# Side-chain swaps in a nanobody designed against a GatB/YqeY domain

The target is a GatB/YqeY domain-containing protein from the Microgenomates group, and the sequence used may cover only one domain.

Target sequence: MLIEKVRTDLYQATKARDLPRVRALRMLISSLEYLEKRGSQVTTEDEMAAVKLEIKKRKEAIEAFGQVGEQERVKDEEDEMKVLMEYMPEQVGEDEVRKVVKEVVGEAGEGVNKGMVIGKVIGKIGKEKVDGNLVARIVNELVK

Starting nanobody (VHH): EVQLVESGGGLVQAGGSLRLSCVASGISVGLYYVAWYRQPPGNERDWVATITLVRIKYADSVKGRFTVSRDNAKNTLYLQMNSLEPEDTATYYCWDYFNDIWGQGTLVTVSS

Modelled complex:
């Protein structure tokens, strides 16, 4: 889970005395802990939305401080935003989709269902990283 | 109102180079997460490259040939495309993650 990784990273940032990282990760942990308190199962989508929201807050602060000439505060917000950007999802294109489709098909063997392959590929990559239509096309090309 | 406009596309011979631009307007703070995608004729949009504040990442098919860069003063992103191949023929789009907007695209045609 993302919160476990962030807790570990905060511990390491504290030991390293990386103050911008400590400040950023404390804010992110607070948001993630709030999600856990709601009592429903926290999804990857919920975690990514929390990261995105924290970054948007830094963007808004940068604009506000910049308009009033508070350049040291702008710098602080930028440093924190850079830390949070490390947790953003990465996009995936056709080359990687082809690799994953071949792996899934190879593991499944003959007679594999196209829908099952599509689902497994999206599950391995993460649905926030890849276009489902692209996955479906590549599966149709590689699975008869 | 945030808008992205790509430019710089055109017809080029295989082995040639082009530089694409993506100009943003209506943004008060810079571009922090932008990706380039391309759509070959008759196919889906496919990811090409991403540039964030902390990372640049490329699709395997363009590594070593394409370079992204950013000019924050102009709110402009660039895609430098070298050693172009016919399979690079596509409409190229820029996409801004935080505003979830796409440009209109710029056509690149690479002839053999």
């Amino acid at each position: 889970m993302l919160i476990e990784k962030v807790r570990t990273d905060l511990y390491q940032a504290t030991k390293a005395r990386d103050l911008p990282r400590v400040r950023a990760l404390r804010m992110l942990i607070s948001s993630l802990e709030y999600l856990e308190k709601r009592g429903s199962q926290v999804t990857t989508e919920d975690e990514m939305a929390a990261v995105k929201l924290e970054i948007k807050k830094r963007k808004e602060a940068i604009e506000a401080f910049g308009q009033v000439g508070e350049q040291e505060r702008v710098k602080d917000e930028e440093d924190e935003m850079k830390v949070l950007m490390e947790y953003m999802p990465e996009q995936v294109g056709e080359d990687e989709v082809r690799k994953v489709v071949k792996e899934v098909v190879g593991e499944a063997g003959e007679g594999v269902n196209k829908g099952m392959v599509i689902g497994k590929v999206i599950g391995k990559i993460g649905k926030e990283k890849v276009d489902g239509n692209l996955v479906a096309r590549i599966v149709n090309e590689l699975v008869k | 109102e945030v808008q992205l406009v790509e430019s710089g596309g055109g017809l080029v011979q295989a082995g040639g180079s082009l530089r694409l631009s993506c100009v943003a307007s209506g943004i008060s703070v810079g571009l922090y997460y932008v990706a380039w995608y391309r759509q070959p004729p008759g196919n889906e949009r496919d990811w090409v490259a991403t540039i964030t504040l902390v990372r640049i990442k490329y699709a395997d098919s363009v590594k070593g040939r394409f370079t992204v860069s950013r000019d924050n003063a102009k709110n402009t992103l660039y895609l430098q495309m070298n050693s172009l191949e016919p399979e690079d023929t596509a409409t190229y789009y820029c996409w801004d993650y935080f505003n979830d907007i796409w440009g209109q695209g710029t056509l690149v045609t690479v002839s053999s």

The site is mostly helical. It combines a methionine-rich patch (M81, M85, M88), a lysine-bearing helix (K52, K56, K59) and a loop spanning M88 to G93, with further contacts at E94, D95 and R137. Both chains are numbered sequentially, without an antibody numbering scheme.

All structures and outcomes described here are model predictions rather than measurements. Each mutant is built from, and compared with, the best design so far, called the parent. Swaps are always in the nanobody.

## 1. Y33W + L53V

These swaps severely compromise predicted affinity. In the parent, CDR1 residue Y33 lies against target M85 and M88 and hydrogen-bonds to the P89 backbone, while CDR2 residue L53 rests on target M81, K82 and M85. The mutant cannot be placed reliably on the target. Tryptophan may crowd the first site, and valine may be too short for the second.

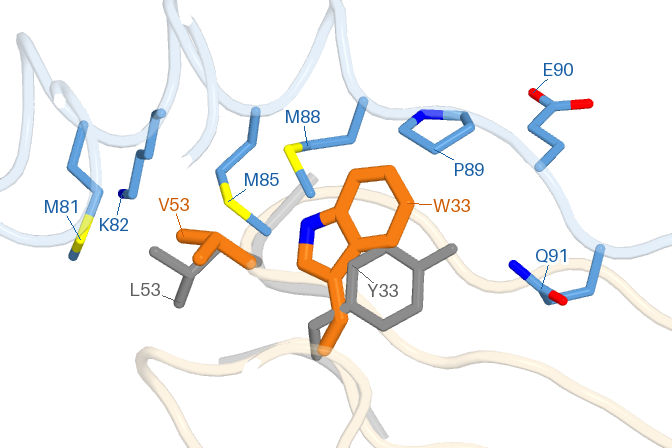
Y33W + L53V overlaid on the parent's pose near target M81, M85, M88 and P89, with old side chains gray, new ones orange and target residues blue. Each close-up shows one of several predicted models, with close polar atoms joined by dashes; some don't hold up in repeat predictions, and the text doesn't count them.

## 2. R55K + K57N

In terms of predicted binding, R55K + K57N is a large step backward. Both original CDR2 residues form salt bridges with target E90, and the mutant has no dependable docked structure. Lysine keeps the charge at 55 with less reach, whereas asparagine removes it at 57, so weaker pairing with E90 is a plausible cause.

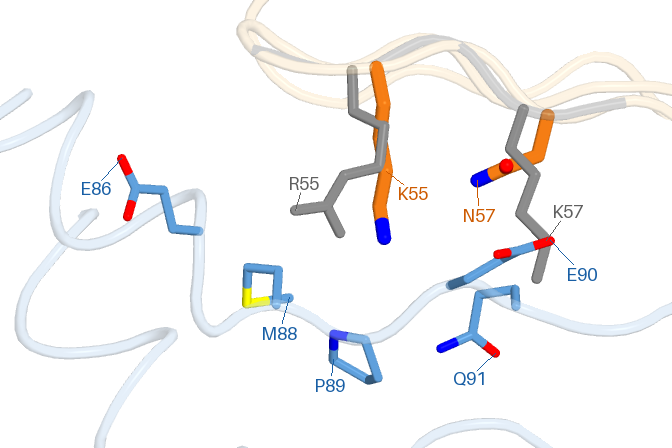
R55K + K57N beside target E86, E90 and Q91.

## 3. T52A + Y97N

Modelled binding by T52A + Y97N trails far behind that of the parent. Nanobody T52 contacts target M85, and Y97 in CDR3 lies against target K52 and M88. The mutant's binding mode is unresolved, but both swaps shrink side chains and probably remove packing surface.

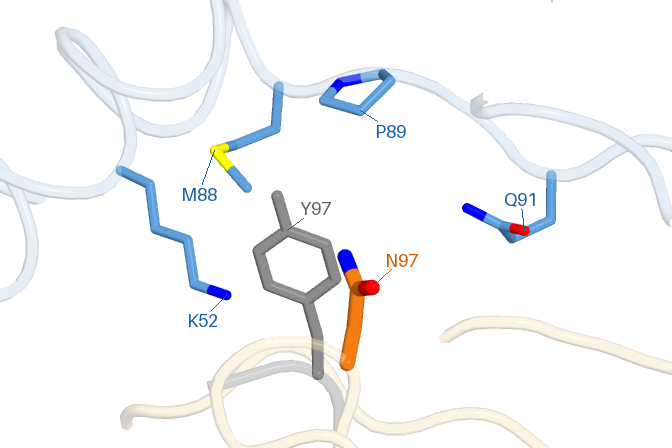
Y97N overlaid on the parent's pose near target K52, M88 and P89.

## 4. S28D + Y33W

For S28D + Y33W, expected affinity is far lower than the parent's. Nanobody S28 in CDR1 hydrogen-bonds to target E63, which an aspartate could repel. No trustworthy pose emerges. Y33W has now appeared in two poor mutants, which casts suspicion on it without isolating its effect.

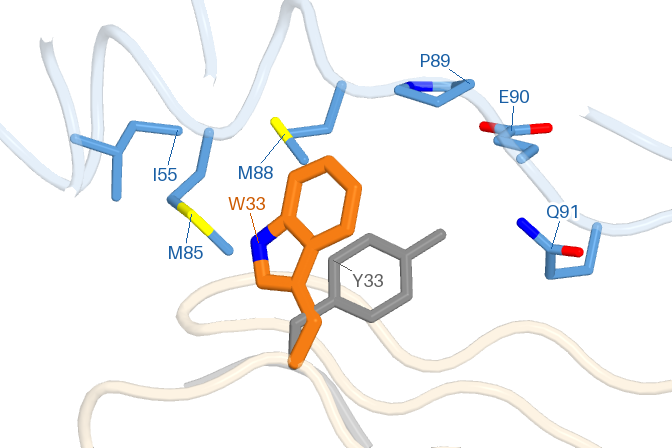
Y33W overlaid on the parent's pose near target M85, M88 and P89.

## 5. Y33I + F98E

This pair is predicted to weaken the interaction greatly. In the parent, CDR3 residue F98 contacts target K52, I55, K56 and M85. Glutamate might seem suited to the lysines, but it would put a charge beside nonpolar I55 and M85. Branched isoleucine may also fit poorly at 33. The mutant's placement is too uncertain to test either idea.

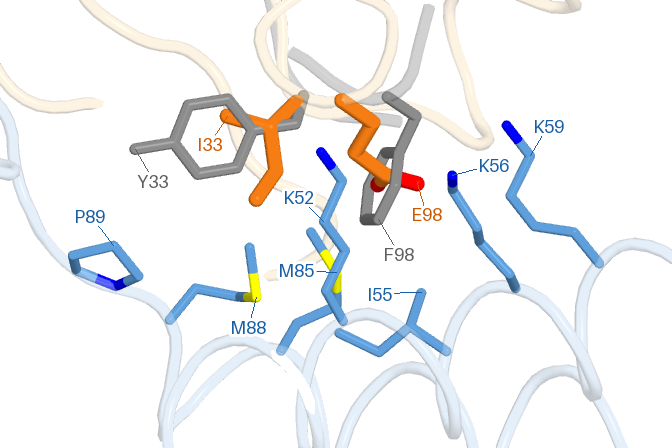
Y33I + F98E overlaid on the parent's pose near target K52, I55, K56, M85 and M88.

## 6. L53P + W95P

These swaps sharply reduce predicted affinity. They replace L53, on the target's methionine patch, and CDR3 residue W95, which leans on target Q91. The model finds no convincing arrangement for the complex. Proline offers less surface and lacks a backbone NH, so both packing and loop shape may suffer.

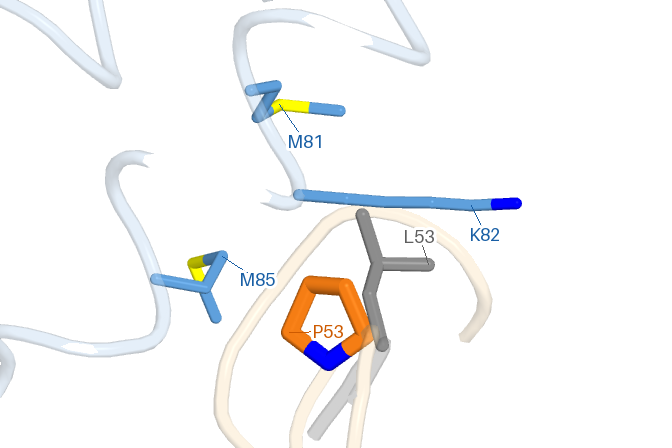
L53P overlaid on the parent's pose near target M81, K82 and M85.

## 7. Y32F + Y97H

For modelled binding, Y32F + Y97H is a major setback. CDR1 residue Y32 lies against target K59 and M81, and phenylalanine removes only its hydroxyl. Histidine offers target K52 and M88 a smaller, more polar ring than Y97. The mutant docks ambiguously, and the parent's contacts do not explain why such modest swaps cost so much.

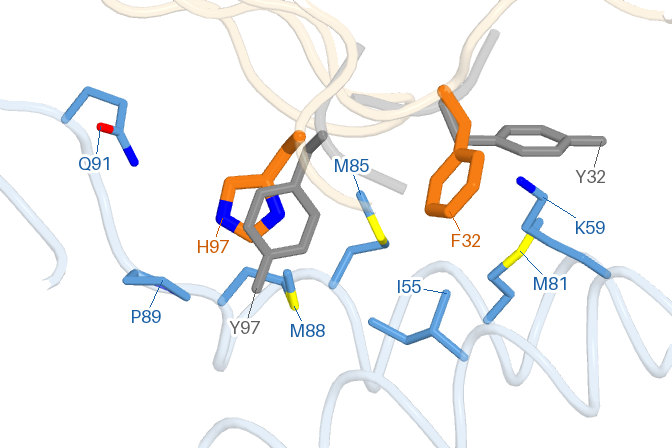
Y32F + Y97H overlaid on the parent's pose near target K59, M81, M88 and P89.

## 8. Y33A + F98L

Predicted binding by Y33A + F98L surpasses that of the parent, and both swaps are carried forward. A33 gives up the tyrosine's contacts apart from grazing target M88. L98 keeps target K52, I55 and K56 but leaves M85.

Nearby, nanobody Y32 takes up contact with M85 as T52 loses it. At target Q91, nanobody T50 gains a hydrogen bond, Y37 trades one for packing, and W95 disengages. Less bulk may let the loops settle better, consistent with the poor tryptophan and isoleucine mutants at 33, though neither swap can be credited alone.

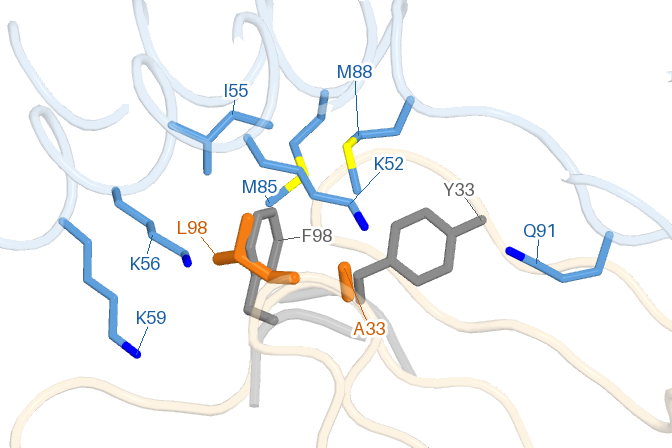
Y33A + F98L near target K52, I55, K56, M85 and M88.

## 9. Y32D + L53M

For Y32D + L53M, computed affinity is higher, making this mutant the new parent. D32 keeps the tyrosine's contacts with target K59, M81 and M85 and adds a salt bridge to K59. M53 holds M81 and M85 and regains target K82, which leucine no longer reached. Nanobody L98 also picks up target M88. A long, flexible side chain seems to suit 53, where shorter valine and proline accompanied large losses.

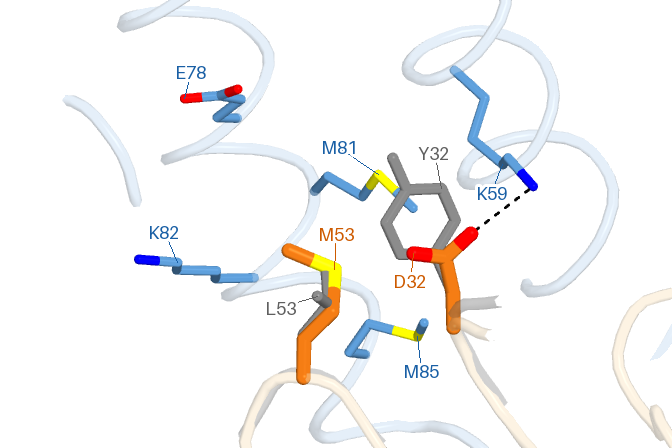
Y32D + L53M near target K59, M81, K82 and M85.

## 10. S28P + T50Y

This pair is expected to weaken the interaction substantially. P28 loses the hydrogen bond to target E63 and only brushes E63 and K59. In CDR2, Y50 exchanges threonine's hydrogen bond to target Q91 for packing on E90 and Q91, while framework Y37 switches back to hydrogen bonding with Q91. Proline may distort CDR1, or the new ring may crowd the target loop.

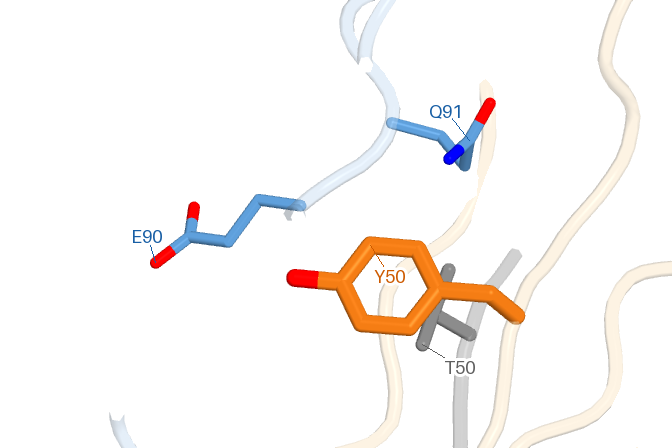
T50Y beside target E90 and Q91.

## 11. S28N + V54I

These swaps boost predicted affinity, and both are kept. N28 makes no stable contact, so the bond to target E63 appears dispensable. In CDR2, I54 covers the same target residues as valine (K82, M85, E86) with one more carbon.

Nanobody L31 now packs against target K59 and I62, and A33 settles onto M88. Meanwhile, nanobody D32 loses its K59 salt bridge and M81 contact, and Y37 stops packing on Q91. Improved nonpolar packing may outweigh these losses.

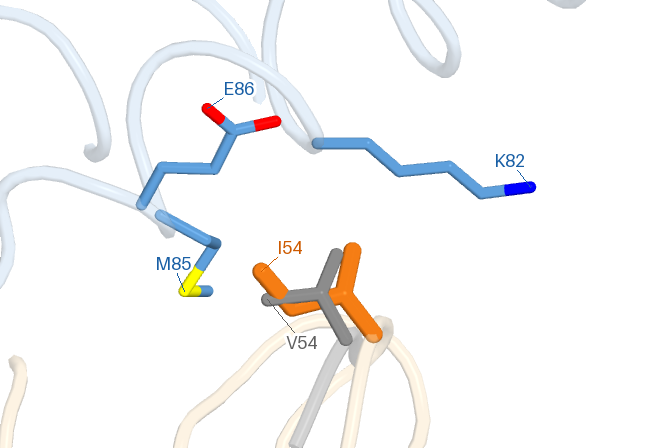
V54I beside target K82, M85 and E86.

## 12. Y97F + L98F

In terms of predicted binding, Y97F + L98F is a step backward. F97 still contacts target K52, M88 and P89, but the backbone hydrogen bond to K52 disappears. F98 spreads over target K52, I55, M85 and M88 while losing leucine's packing and backbone bond at K56. Nanobody L31 leaves K59 as D32 regains its salt bridge. The larger ring at 98 may shift CDR3, in keeping with the earlier gain when leucine came in.

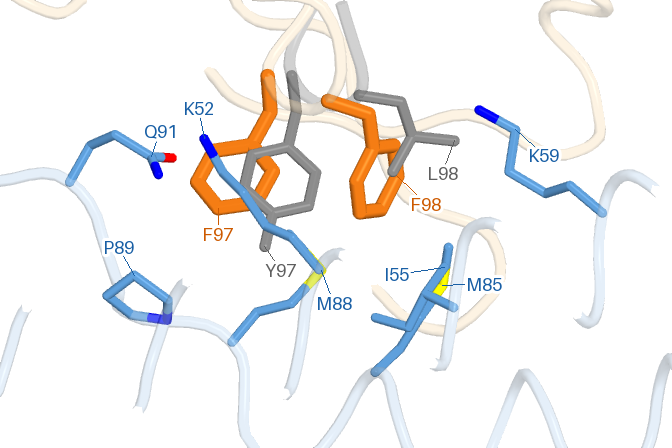
Y97F + L98F near target K52, I55, M85, M88 and P89.

## 13. Y97G + L98N

Modelled binding by Y97G + L98N falls far short of the parent's. G97 keeps the backbone bond to target K52 but has no side chain to pack. Polar N98 makes only glancing contacts in place of leucine's hold on target I55 and K56. Nanobody L31 moves from K59 to M81, A33 loses M88, and M53 loses M85. New K59 bonds from nanobody N28 and D32 apparently cannot replace this packing.

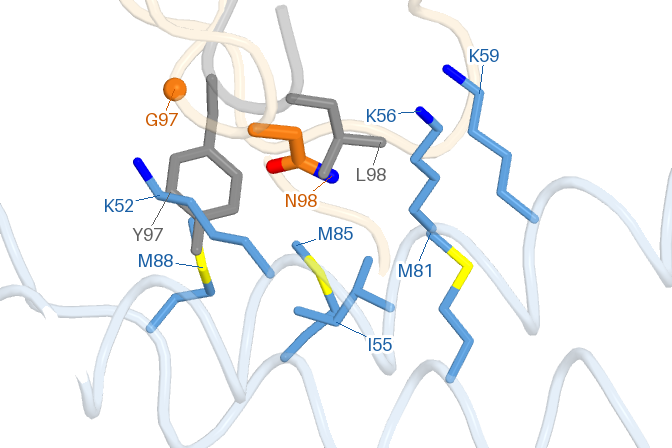
Y97G + L98N near target K52, I55, K56 and M88.

## 14. L31G + R55Q

For L31G + R55Q, predicted affinity is much lower. Glycine removes the CDR1 packing on target K59 and I62. R55 by now only skims target M85 and E86, and Q55 has no lasting contact. The pose shifts, and nanobody L98 loses its backbone bond to K56. Losing L31 is the likelier cause, although the lost positive charge could contribute.

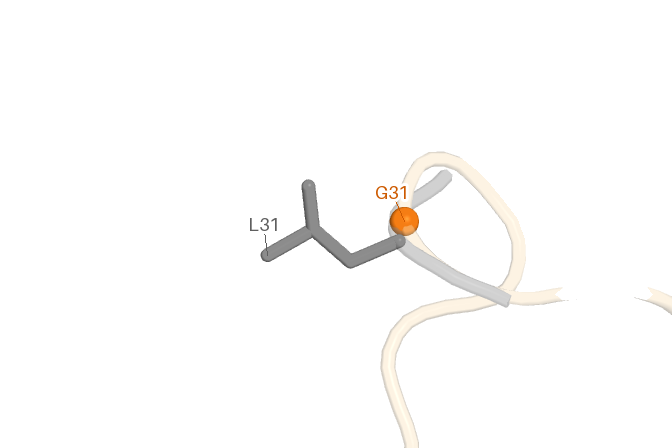
L31G with the parent overlaid on the mutant's pose, where no target residue is near enough to draw.

## 15. L31W + Y97R

This pair markedly weakens the modelled interaction. W31 keeps target I62, leaves K59, and gains M81 and a hydrogen bond to E78. R97 retains the K52 backbone bond and M88 contact and bonds to the P89 backbone, but no longer packs on K52 or P89.

Nanobody D32 regains its salt bridge and L98 reaches M88. However, A33 loses M88, and the framework loses its E44 salt bridge to target R137 and an S61 hydrogen bond to target D95. The larger side chains may unseat these distant contacts.

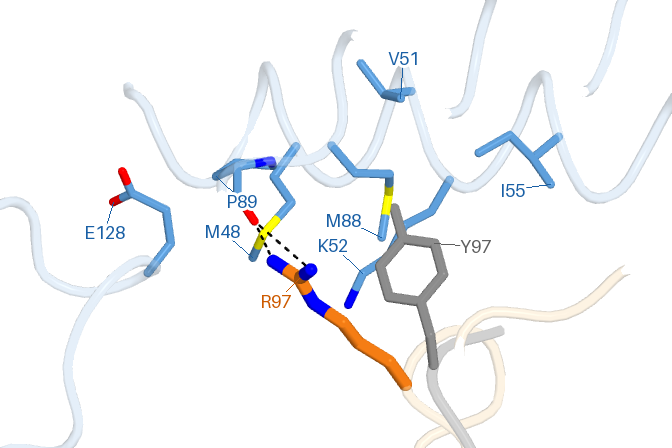
Y97R near target K52, M88 and P89.

## What the predictions favor

The best design is mutant 11, carrying S28N + Y32D + Y33A + L53M + V54I + F98L. Its interface is modelled with confidence, and its predicted binding is far better than the starting nanobody's.

Final sequence: EVQLVESGGGLVQAGGSLRLSCVASGINVGLDAVAWYRQPPGNERDWVATITMIRIKYADSVKGRFTVSRDNAKNTLYLQMNSLEPEDTATYYCWDYLNDIWGQGTLVTVSS

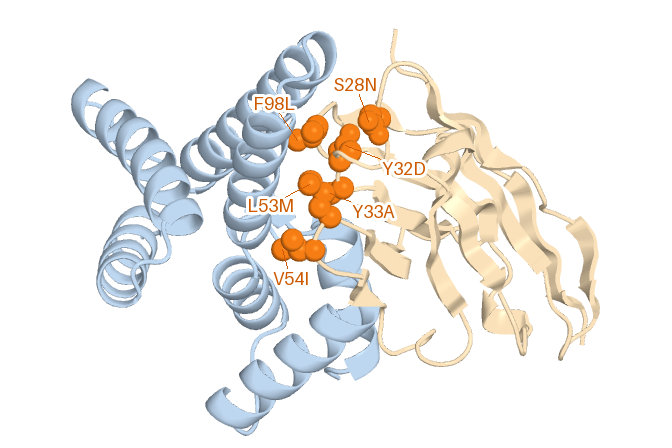
The final complex, with the target pale blue, the nanobody pale orange and side chains that differ from the start as orange spheres.

Because all swaps came in pairs, preferences at single positions are inferences. The predictions favor well-fitted nonpolar side chains: M53 and I54 over target M81, K82 and M85, a small A33 beside M88, L31 against K59 and I62, and L98 against I55 and K56. Nanobody Y97 covers target K52, M88 and P89, and every mutant replacing it fares worse.

Around this core, the predictions favor keeping nanobody K57 paired with target E90, W47 and W95 against Q91, E44 paired with R137, and D60 and S61 bonded to D95, with D60 also pairing with K99. The salt bridge from D32 to target K59 appears optional, since it is absent from the best design and present in several poorer ones.

The predictions argue against bulk at 33, short side chains at 53, polar or aromatic residues at 98, glycine or tryptophan at 31, and the prolines tried in the binding loops.